# Mutating a minibinder against DarP

The target was DarP, the dual-action ribosomal maturation protein of Pseudomonadota. The site was a mostly helical surface, rich in lysine and arginine, with a short loop and some exposed hydrophobic and acidic side chains.

Target sequence: MTVSDHPQTVSQPDPESESRPSKTRLKQEMHALQALGERLVELEPARIAELDLPEKLAEALLEARKITSHGARRRHLQFIGKLMRAVDPLPVQEKLDAWQHTGMRHTAWLHQLERWRDRLISDETAVTEFVQTYPHTDVRQLRTLLRNIEKEKLAGKPPHNFRALFQLLRQIIPEIPG

Starting minibinder, 68 residues: GPMTSEEFNKLMDEGHAAVLAAMKKLGKEQGVPDEDVEEPEFMDENDPVAELQDELFEEIKEKYRASQ

Computed backbone of the complex, before any changes:
């Protein structure tokens, strides 16, 4: 009886059972990490500090803005992508998305204020609609500001009441609905 | 005196050129013409060219930091 060991190297863990990526999928994952790193490079240094990243990665992110050579910058971003492999990308992506969402909401709110301001100045029916939408509005104060804006415009005066209207709308219209 | 941003970037350019030259030298050993040598799209931890890149660029960056 030969004691030839079982030729089964098949007891080895199957690389596919670990979801080992094909070269195409690994390439896509590396490009995604590099893209995430490129988003991080654009952050203000204070934001980078909030992420509590490994020191080497945070240093590399700050150094990227000092590298203006095209070839070297491309390589430095690849280096950042390599360092990103040691970091769980999900919390970082969530933080970036939250900051972007907050910024988009703020911008949308400012545009809403501007639209209401312009409507209130130009459309006599807008005050009624505004008060129906925001019932706690001091209607007397609002109408006084609108009259004074017209007077400023006709007299060529500095736009004090125009600015005051915008500030009033900021107090009435919540940035976060609800 | 202290290393300027222009001097730093010139060294980084020279470092990048050195990495490309190493890639072409390895390609010649494998019969790959220089014009067919492609830069890697991402850094592979086991690639000796990537190790050269890491070491060279970190050395230049350290010299720049120390000069400031």
């Amino acid at each position: 009886m030969t004691v030839s060991d079982h030729p089964q190297t098949v007891s080895q863990p199957d690389p596919e059972s670990e979801s080992r990526p094909s070269k195409t999928r690994l390439k896509q994952e590396m490009h995604a990490l590099q893209a995430l790193g490129e988003r991080l490079v654009e952050l203000e240094p204070a934001r980078i500090a909030e992420l509590d990243l490994p020191e080497k990665l945070a240093e590399a992110l700050l150094e990227a803005r000092k590298i203006t050579s095209h070839g070297a910058r491309r390589r430095h971003l690849q280096f950042i992508g390599k360092l990103m492999r040691a970091v769980d990308p999900l919390p970082v992506q969530e933080k970036l998305d939250a900051w972007q969402h907050t910024g988009m909401r703020h911008t949308a709110w400012l545009h809403q204020l501007e639209r209401w301001r312009d409507r209130l100045i130009s459309d006599e029916t807008a005050v009624t609609e505004f008060v129906q939408t925001y019932p706690h509005t001091d209607v007397r104060q609002l109408r006084t500001l609108l009259r004074n804006i017209e007077k400023e415009k006709l007299a060529g005066k500095p736009p004090h009441n125009f600015r005051a209207l915008f500030q009033l709308l900021r107090q009435i219209i919540p940035e976060i609905p609800g | 005196g202290p290393m300027t941003s222009e001097e730093f970037n010139k060294l980084m350019d020279e470092g990048h050129a050195a990495v490309l030259a190493a890639m072409k030298k390895l390609g010649k050993e494998q019969g790959v013409p220089d014009e067919d040598v492609e830069e890697p799209e991402f850094m592979d931890e086991n690639d000796p060219v990537a190790e050269l890149q890491d070491e060279l660029f970190e050395e230049i960056k350290e010299k720049y930091r120390a000069s400031q």

Every structure and binding outcome here was predicted, and none was measured. Each trial was compared with the parent sequence, the best design up to that point. Target residues are labelled as such, and all others belong to the binder.

## Trial 1: p.Ser5Trp+p.Pro40Gln+p.Glu58Val

These mutations, placed in the starting design, shifted predicted binding very unfavorably. Ser5 had only grazed target Lys66, but the Pro40 backbone had hydrogen-bonded to target Arg75 and Gln78, and Glu58 had rested against target Phe79. The variant could not be placed reliably, leaving the cause open.

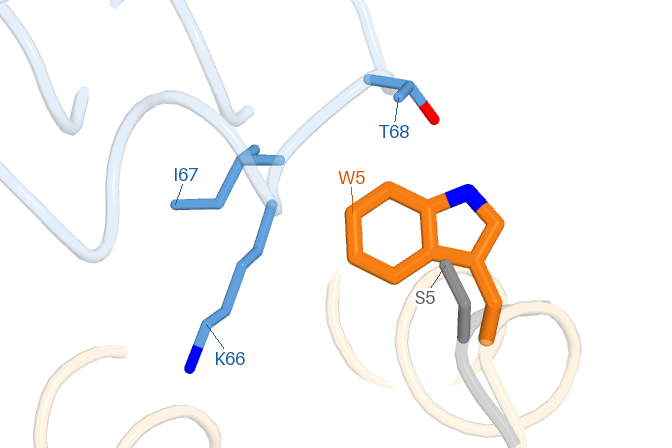
p.Ser5Trp overlaid on the parent pose near target Lys66, Ile67 and Thr68, with the old side chain gray, the new orange and the target blue. Each close-up shows one of several predicted models, with close polar atoms joined by dashes; only those that persist from model to model count as bonds in the text.

## Trial 2: p.Gln53Gly+p.Asp54Tyr

With this pair, predicted binding stayed about level, and the parent sequence was kept. Gly53 gave up contact with target Arg75. Tyr54 still lay against target Phe79, trading a salt bridge to target Lys82 for a hydrogen bond to target Gln78, which perhaps offset the losses.

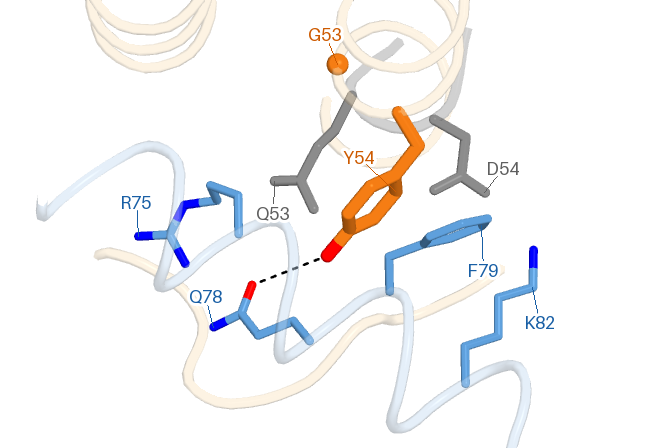
p.Gln53Gly+p.Asp54Tyr with target Arg75, Gln78, Phe79 and Lys82.

## Trial 3: p.Asn9Met+p.Asp54Asn+p.Lys61Arg

This variant was predicted to bind far less strongly. Asn9 had hydrogen-bonded to the backbone of target Lys66, Thr68 and Ser69, a role methionine cannot fill. That was a plausible cause, but no dependable pose emerged, and the residues facing target Lys82 and His76 had changed too.

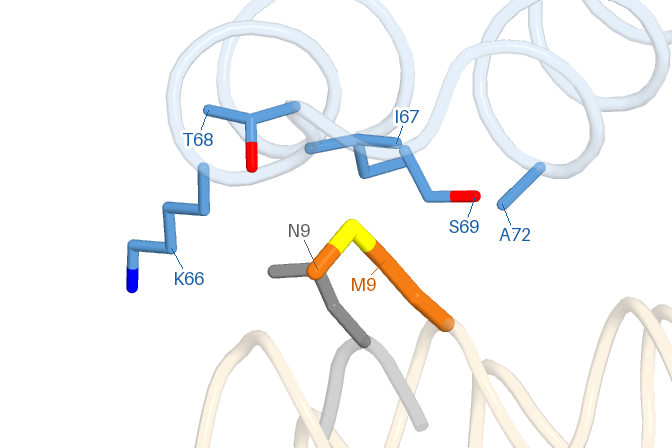
p.Asn9Met with target Lys66, Thr68 and Ser69.

## Trial 4: p.Glu39Asp+p.Lys61Met

Placed in the parent sequence, these mutations shifted computed binding unfavorably. The shorter Asp39 lost the salt bridges to target Arg74 and Arg75, while Met61 left target His76 for target Glu63. The binder also moved, taking Met43 off target Phe79 and Lys82.

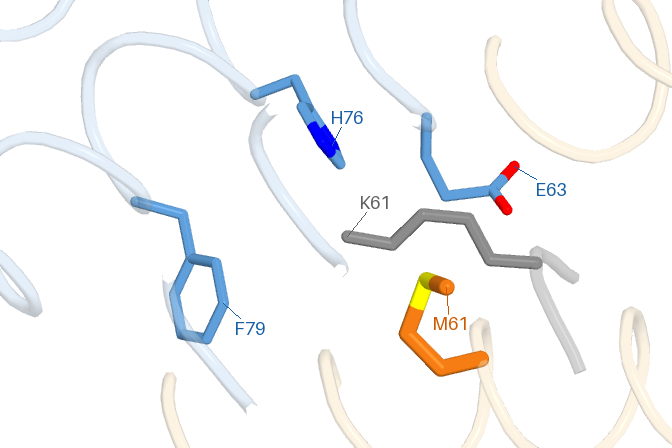
p.Lys61Met with target Glu63, His76 and Phe79.

## Trial 5: p.Phe8Glu+p.Glu41Asp+p.Phe57Leu

With these mutations, predicted binding fell steeply. Phe8 had covered target Lys66 and Ile67, Phe57 had covered target Ala72 and Arg75, and Glu41 had paired with target Lys27. Lost aromatic surface or a shorter acid could have been responsible, but the pose was too uncertain to tell.

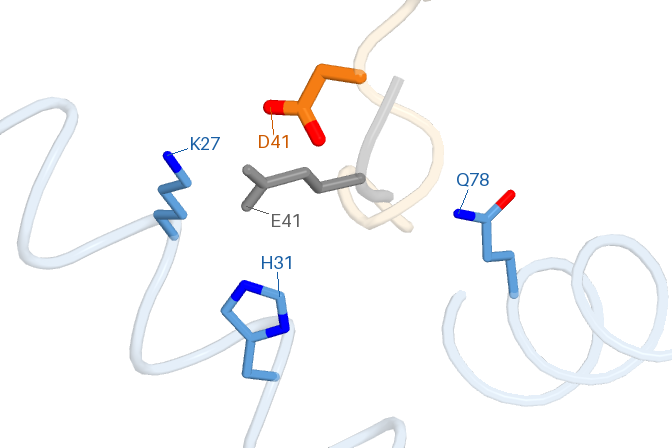
p.Glu41Asp overlaid on the parent pose with target Lys27, His31 and Gln78.

## Trial 6: p.His16Asn+p.Asp54Gln

This variant was predicted to bind more strongly and became the parent sequence. His16 had leaned on target Gly71 and Arg75, whereas the smaller Asn16 fitted against target Gly71 and Ala72 and hydrogen-bonded to the arginine. Gln54 stayed on target Phe79, with a hydrogen bond replacing the salt bridge to target Lys82. Either amide could have supplied the gain.

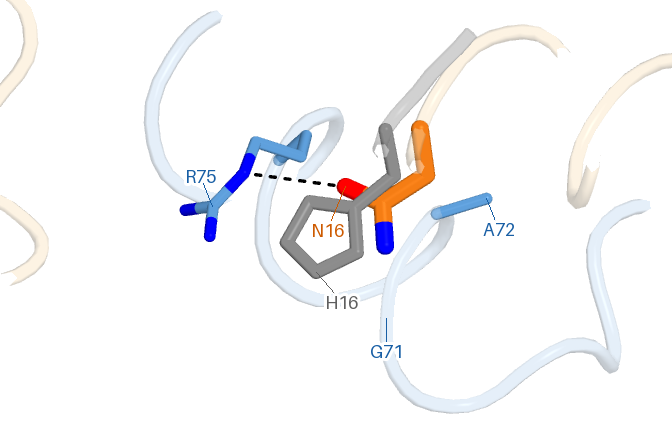
p.His16Asn with target Gly71, Ala72 and Arg75.

## Trial 7: p.Leu20Arg+p.Met43Gly+p.Arg65Lys

In the new parent sequence, this set shifted modelled binding very unfavorably. Gly43 kept a backbone hydrogen bond to target Arg85 but had no side chain to cover target Gln78, Phe79 and Lys82, and it may have loosened its helix. Lys65 bridged to target Glu59 but no longer to target Glu63, and Arg20 found no lasting partner.

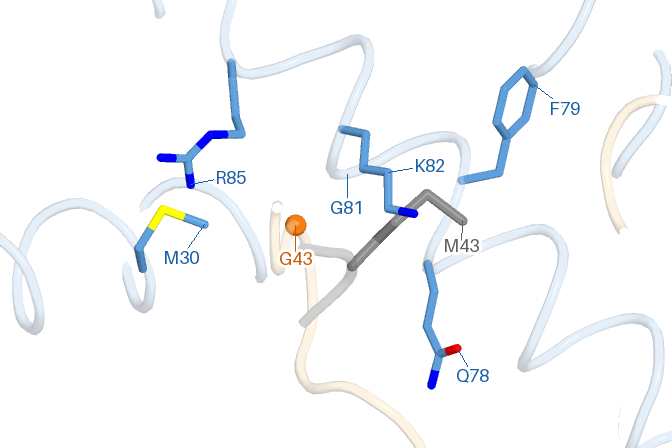
p.Met43Gly with target Gln78, Phe79, Lys82 and Arg85.

## Trial 8: p.Met23Asp+p.Glu45Arg+p.Arg65Asn

Here predicted binding dropped sharply. Asp23 gained a salt bridge to target Arg75, but Asn65 exchanged bridges to target Glu59 and Glu63 for a hydrogen bond to target Lys66. Where Glu45 had rested on target Lys82, Arg45 only brushed it and target Arg85, possibly through charge repulsion.

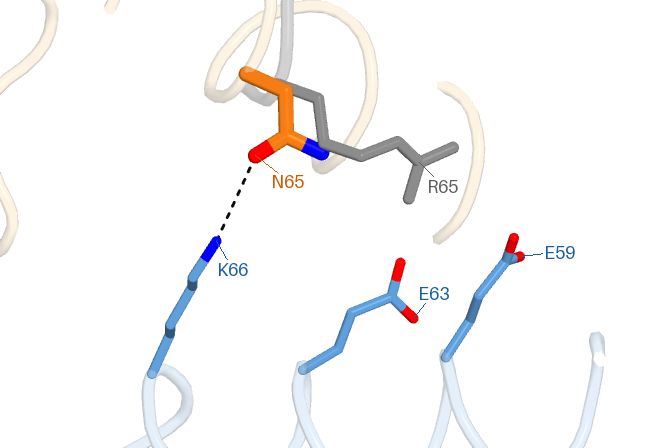
p.Arg65Asn with target Glu59, Glu63 and Lys66.

## Trial 9: p.Asp13Glu+p.Gln53Tyr+p.Lys61Met

This variant was expected to bind about as strongly and was not retained. Tyr53 extended its predecessor's contact with target Arg75 to target His76 and Phe79, hydrogen-bonding to the histidine. However, Glu13 lost the hydrogen bond to target Ser69, and Met61 the salt bridge to target Glu63. Gains and losses may have cancelled.

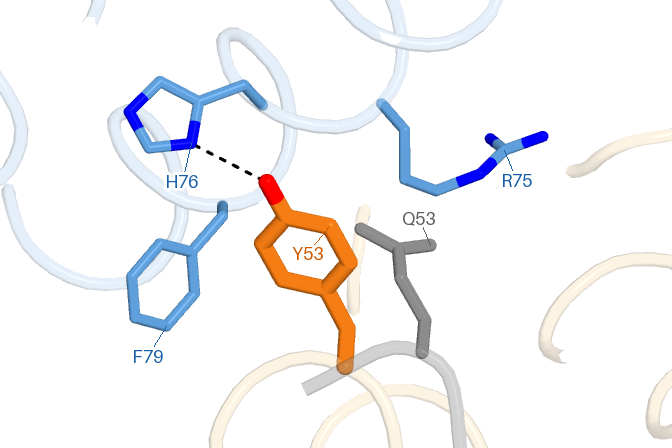
p.Gln53Tyr with target Arg75, His76 and Phe79.

## Trial 10: p.Asp44Phe+p.Gln53Tyr+p.Tyr64Lys

Added to the parent sequence, these mutations shifted predicted binding favorably and were carried forward. Asp44 had lacked a stable partner, but Phe44 lay against target Met30, Leu33 and Arg85, whose nonpolar portions suit a ring. Tyr53 again spanned target Arg75, His76 and Phe79. Lys64 gave up tyrosine's packing on target Lys66 and, though still near that like charge, paired with target Glu63. The pose also changed, and no mutation could be credited alone.

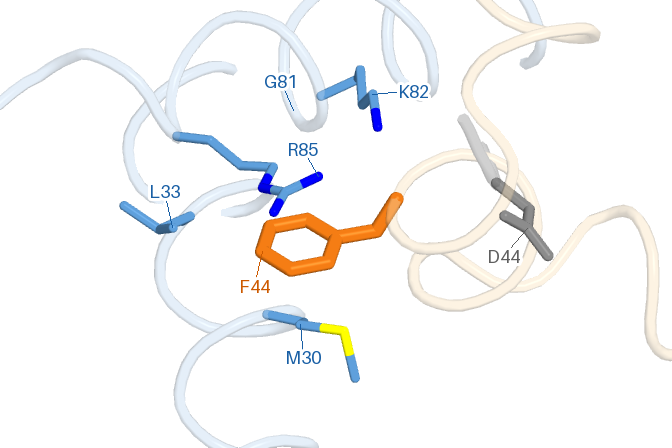
p.Asp44Phe with target Met30, Leu33, Lys82 and Arg85.

## Trial 11: p.Leu20Lys+p.Asp34Glu+p.Glu39Asp

With this set, computed binding stayed roughly put, as did the parent sequence. Position 20 still only skimmed target Arg75, and position 34 remained unengaged. Asp39 lost a backbone hydrogen bond to target Gln78. Shortening Glu39 perhaps mattered little because it formed no salt bridges in this parent.

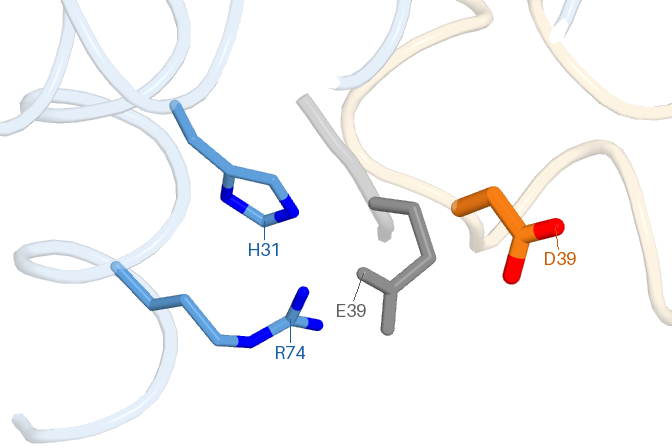
p.Glu39Asp with target His31 and Arg74.

## Trial 12: p.Asp13Pro+p.Glu41Lys

This variant was predicted to bind much less strongly. Asp13 had hydrogen-bonded to target Ser69, and Glu41 had engaged target Lys27, Met30 and His31. Proline may have distorted the binder's first helix, and lysine may have repelled target Lys27, but no trustworthy pose was available to check either idea.

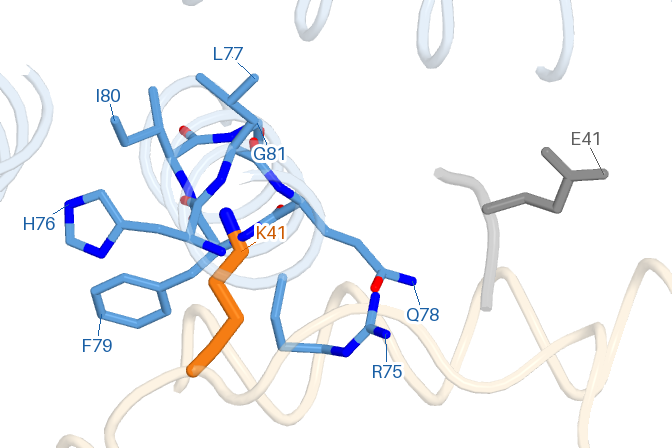
p.Glu41Lys overlaid on the parent pose, with target Arg75 through Gly81 drawn.

## Trial 13: p.Asn16Asp+p.Glu58Asp

In the parent sequence, this pair left predicted binding about where it was and was not adopted. Asp16 formed a salt bridge with target Arg75 but lost the hydrogen bond to the target Gly71 backbone. Asp58 paired with target Lys56 while remaining near the like charge of target Glu59.

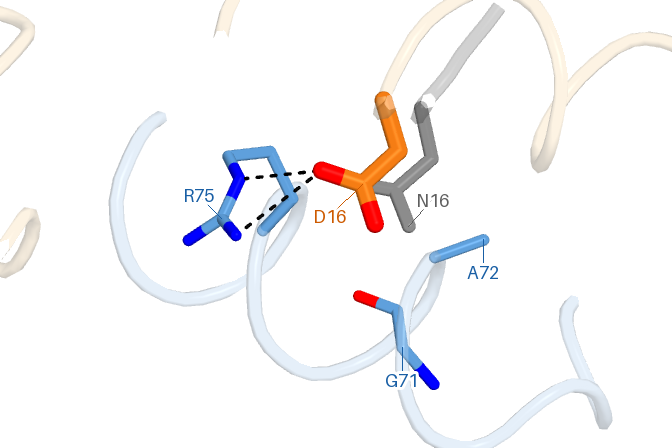
p.Asn16Asp with target Gly71, Ala72 and Arg75.

## Trial 14: p.Pro40Leu+p.Glu45Trp+p.Asn46Gln

With these mutations, modelled binding went far down. Pro40 had nestled against target His31 and Gln34, and Glu45 against target Met30, while Asn46 hardly reached target Lys82. Larger side chains may have crowded this segment, although the variant's placement was unresolved.

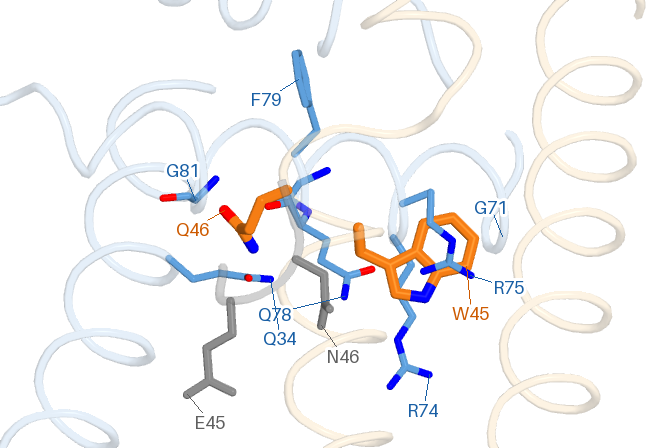
p.Glu45Trp+p.Asn46Gln overlaid on the parent pose with target Gln34, Arg74, Arg75 and Gln78.

## Trial 15: p.Phe44Tyr+p.Asp47His

This variant was expected to bind less strongly. Tyr44 hydrogen-bonded to target Arg85 but lost contact with target Leu33, suggesting that the hydroxyl suited this patch poorly. His47 touched target Lys82 without replacing aspartate's salt bridges to it and target Arg85, an equally plausible cause.

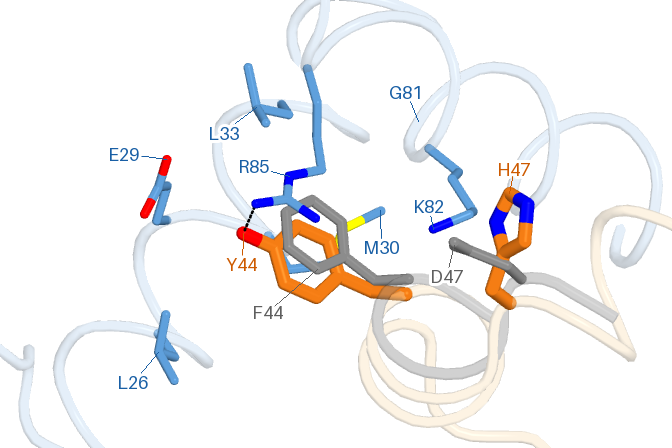
p.Phe44Tyr+p.Asp47His with target Met30, Leu33, Lys82 and Arg85.

## Trial 16: p.Asp13Glu+p.Met43Phe+p.Glu58Asp

Introduced into the parent sequence, these mutations shifted predicted binding unfavorably. Glu13 kept the hydrogen bond to target Ser69, and Asp58 again paired with target Lys56. Phe43 exchanged target Phe79 for target Arg75, while elsewhere Met23 lost that arginine and Glu38 lost its bridge to target Arg74. Those indirect losses may have contributed.

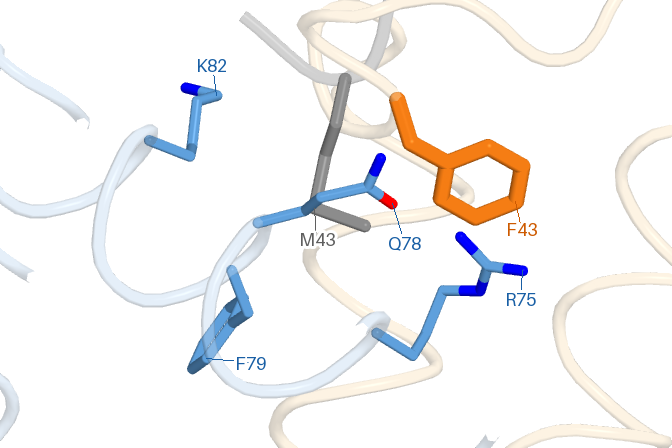
p.Met43Phe with target Arg75, Gln78, Phe79 and Lys82.

## Trial 17: p.Glu38Asp+p.Met43Phe

With this pair, computed binding held about steady, and the parent sequence stood. Asp38 preserved the salt bridges to target Arg74 and Arg75. Phe43 now kept target Gln78 and Phe79 and added target Arg75 and Lys82, so the ring's fit seemed to depend on the accompanying mutations.

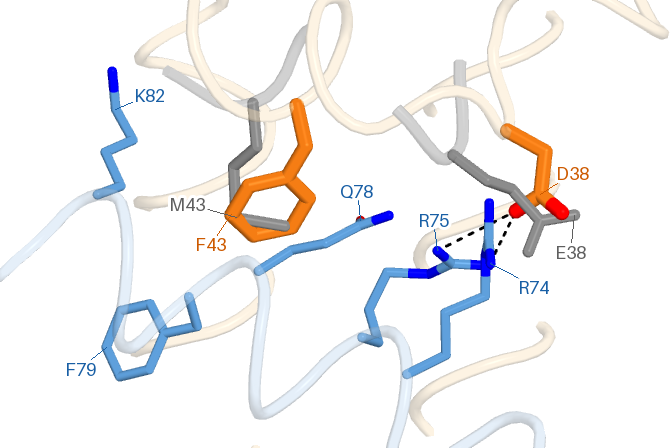
p.Glu38Asp+p.Met43Phe with target Arg74, Arg75, Gln78, Phe79 and Lys82.

## Trial 18: p.Met12Tyr+p.Glu39Ser+p.Tyr53Thr

This variant was predicted to bind far more weakly. Thr53 retained target Phe79 but lost target Arg75 and His76, and Ser39 lost the backbone hydrogen bond to target Gln78. Tyr12 gained a hydrogen bond to target Glu63, yet its bulk may explain why Phe8 came off target Ile67.

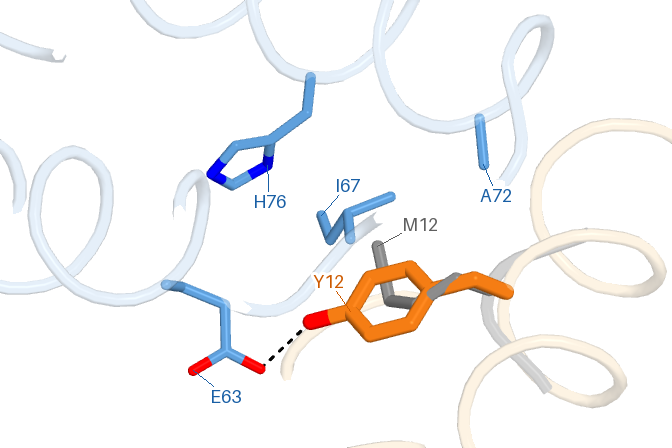
p.Met12Tyr with target Glu63, Ile67, Ala72 and His76.

## p.His16Asn+p.Asp44Phe+p.Gln53Tyr+p.Asp54Gln+p.Tyr64Lys

The best design combined the mutations of trials 6 and 10. It was predicted to bind far better than the start, with a confidently modelled interface.

Final sequence: GPMTSEEFNKLMDEGNAAVLAAMKKLGKEQGVPDEDVEEPEFMFENDPVAELYQELFEEIKEKKRASQ

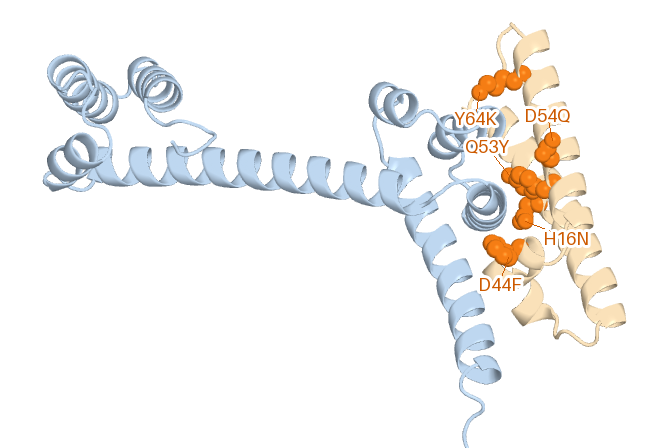
The final complex, with DarP pale blue, the binder pale orange and the side chains changed from the start as orange spheres.

## What DarP wants from a binder

Because mutations always came in groups, preferences at single positions remained inferences. The predictions favored large hydrophobic or aromatic side chains on DarP's exposed packing surfaces: Phe44 on target Met30 and Leu33, Met43 and Tyr53 around target Phe79, Phe57 by target His76, and Phe8 and Met12 on target Ile67. Short polar residues at positions 9, 13 and 16 suited the target loop and the helix following it.

They also favored complementary charges, with acids at position 38 for target Arg74 and Arg75, at 41 for target Lys27, and at 47 for target Lys82 and Arg85. Basic residues near the binder's C terminus met target Glu59 and Glu63, although extra salt bridges did not guarantee a gain.

The predictions disfavored combinations that stripped bulk from position 43 or 53, removed the rings at 8 and 57, replaced Asn9, Pro40, Asp47 or Arg65, put proline at 13, or brought positive charge to 41 or 45.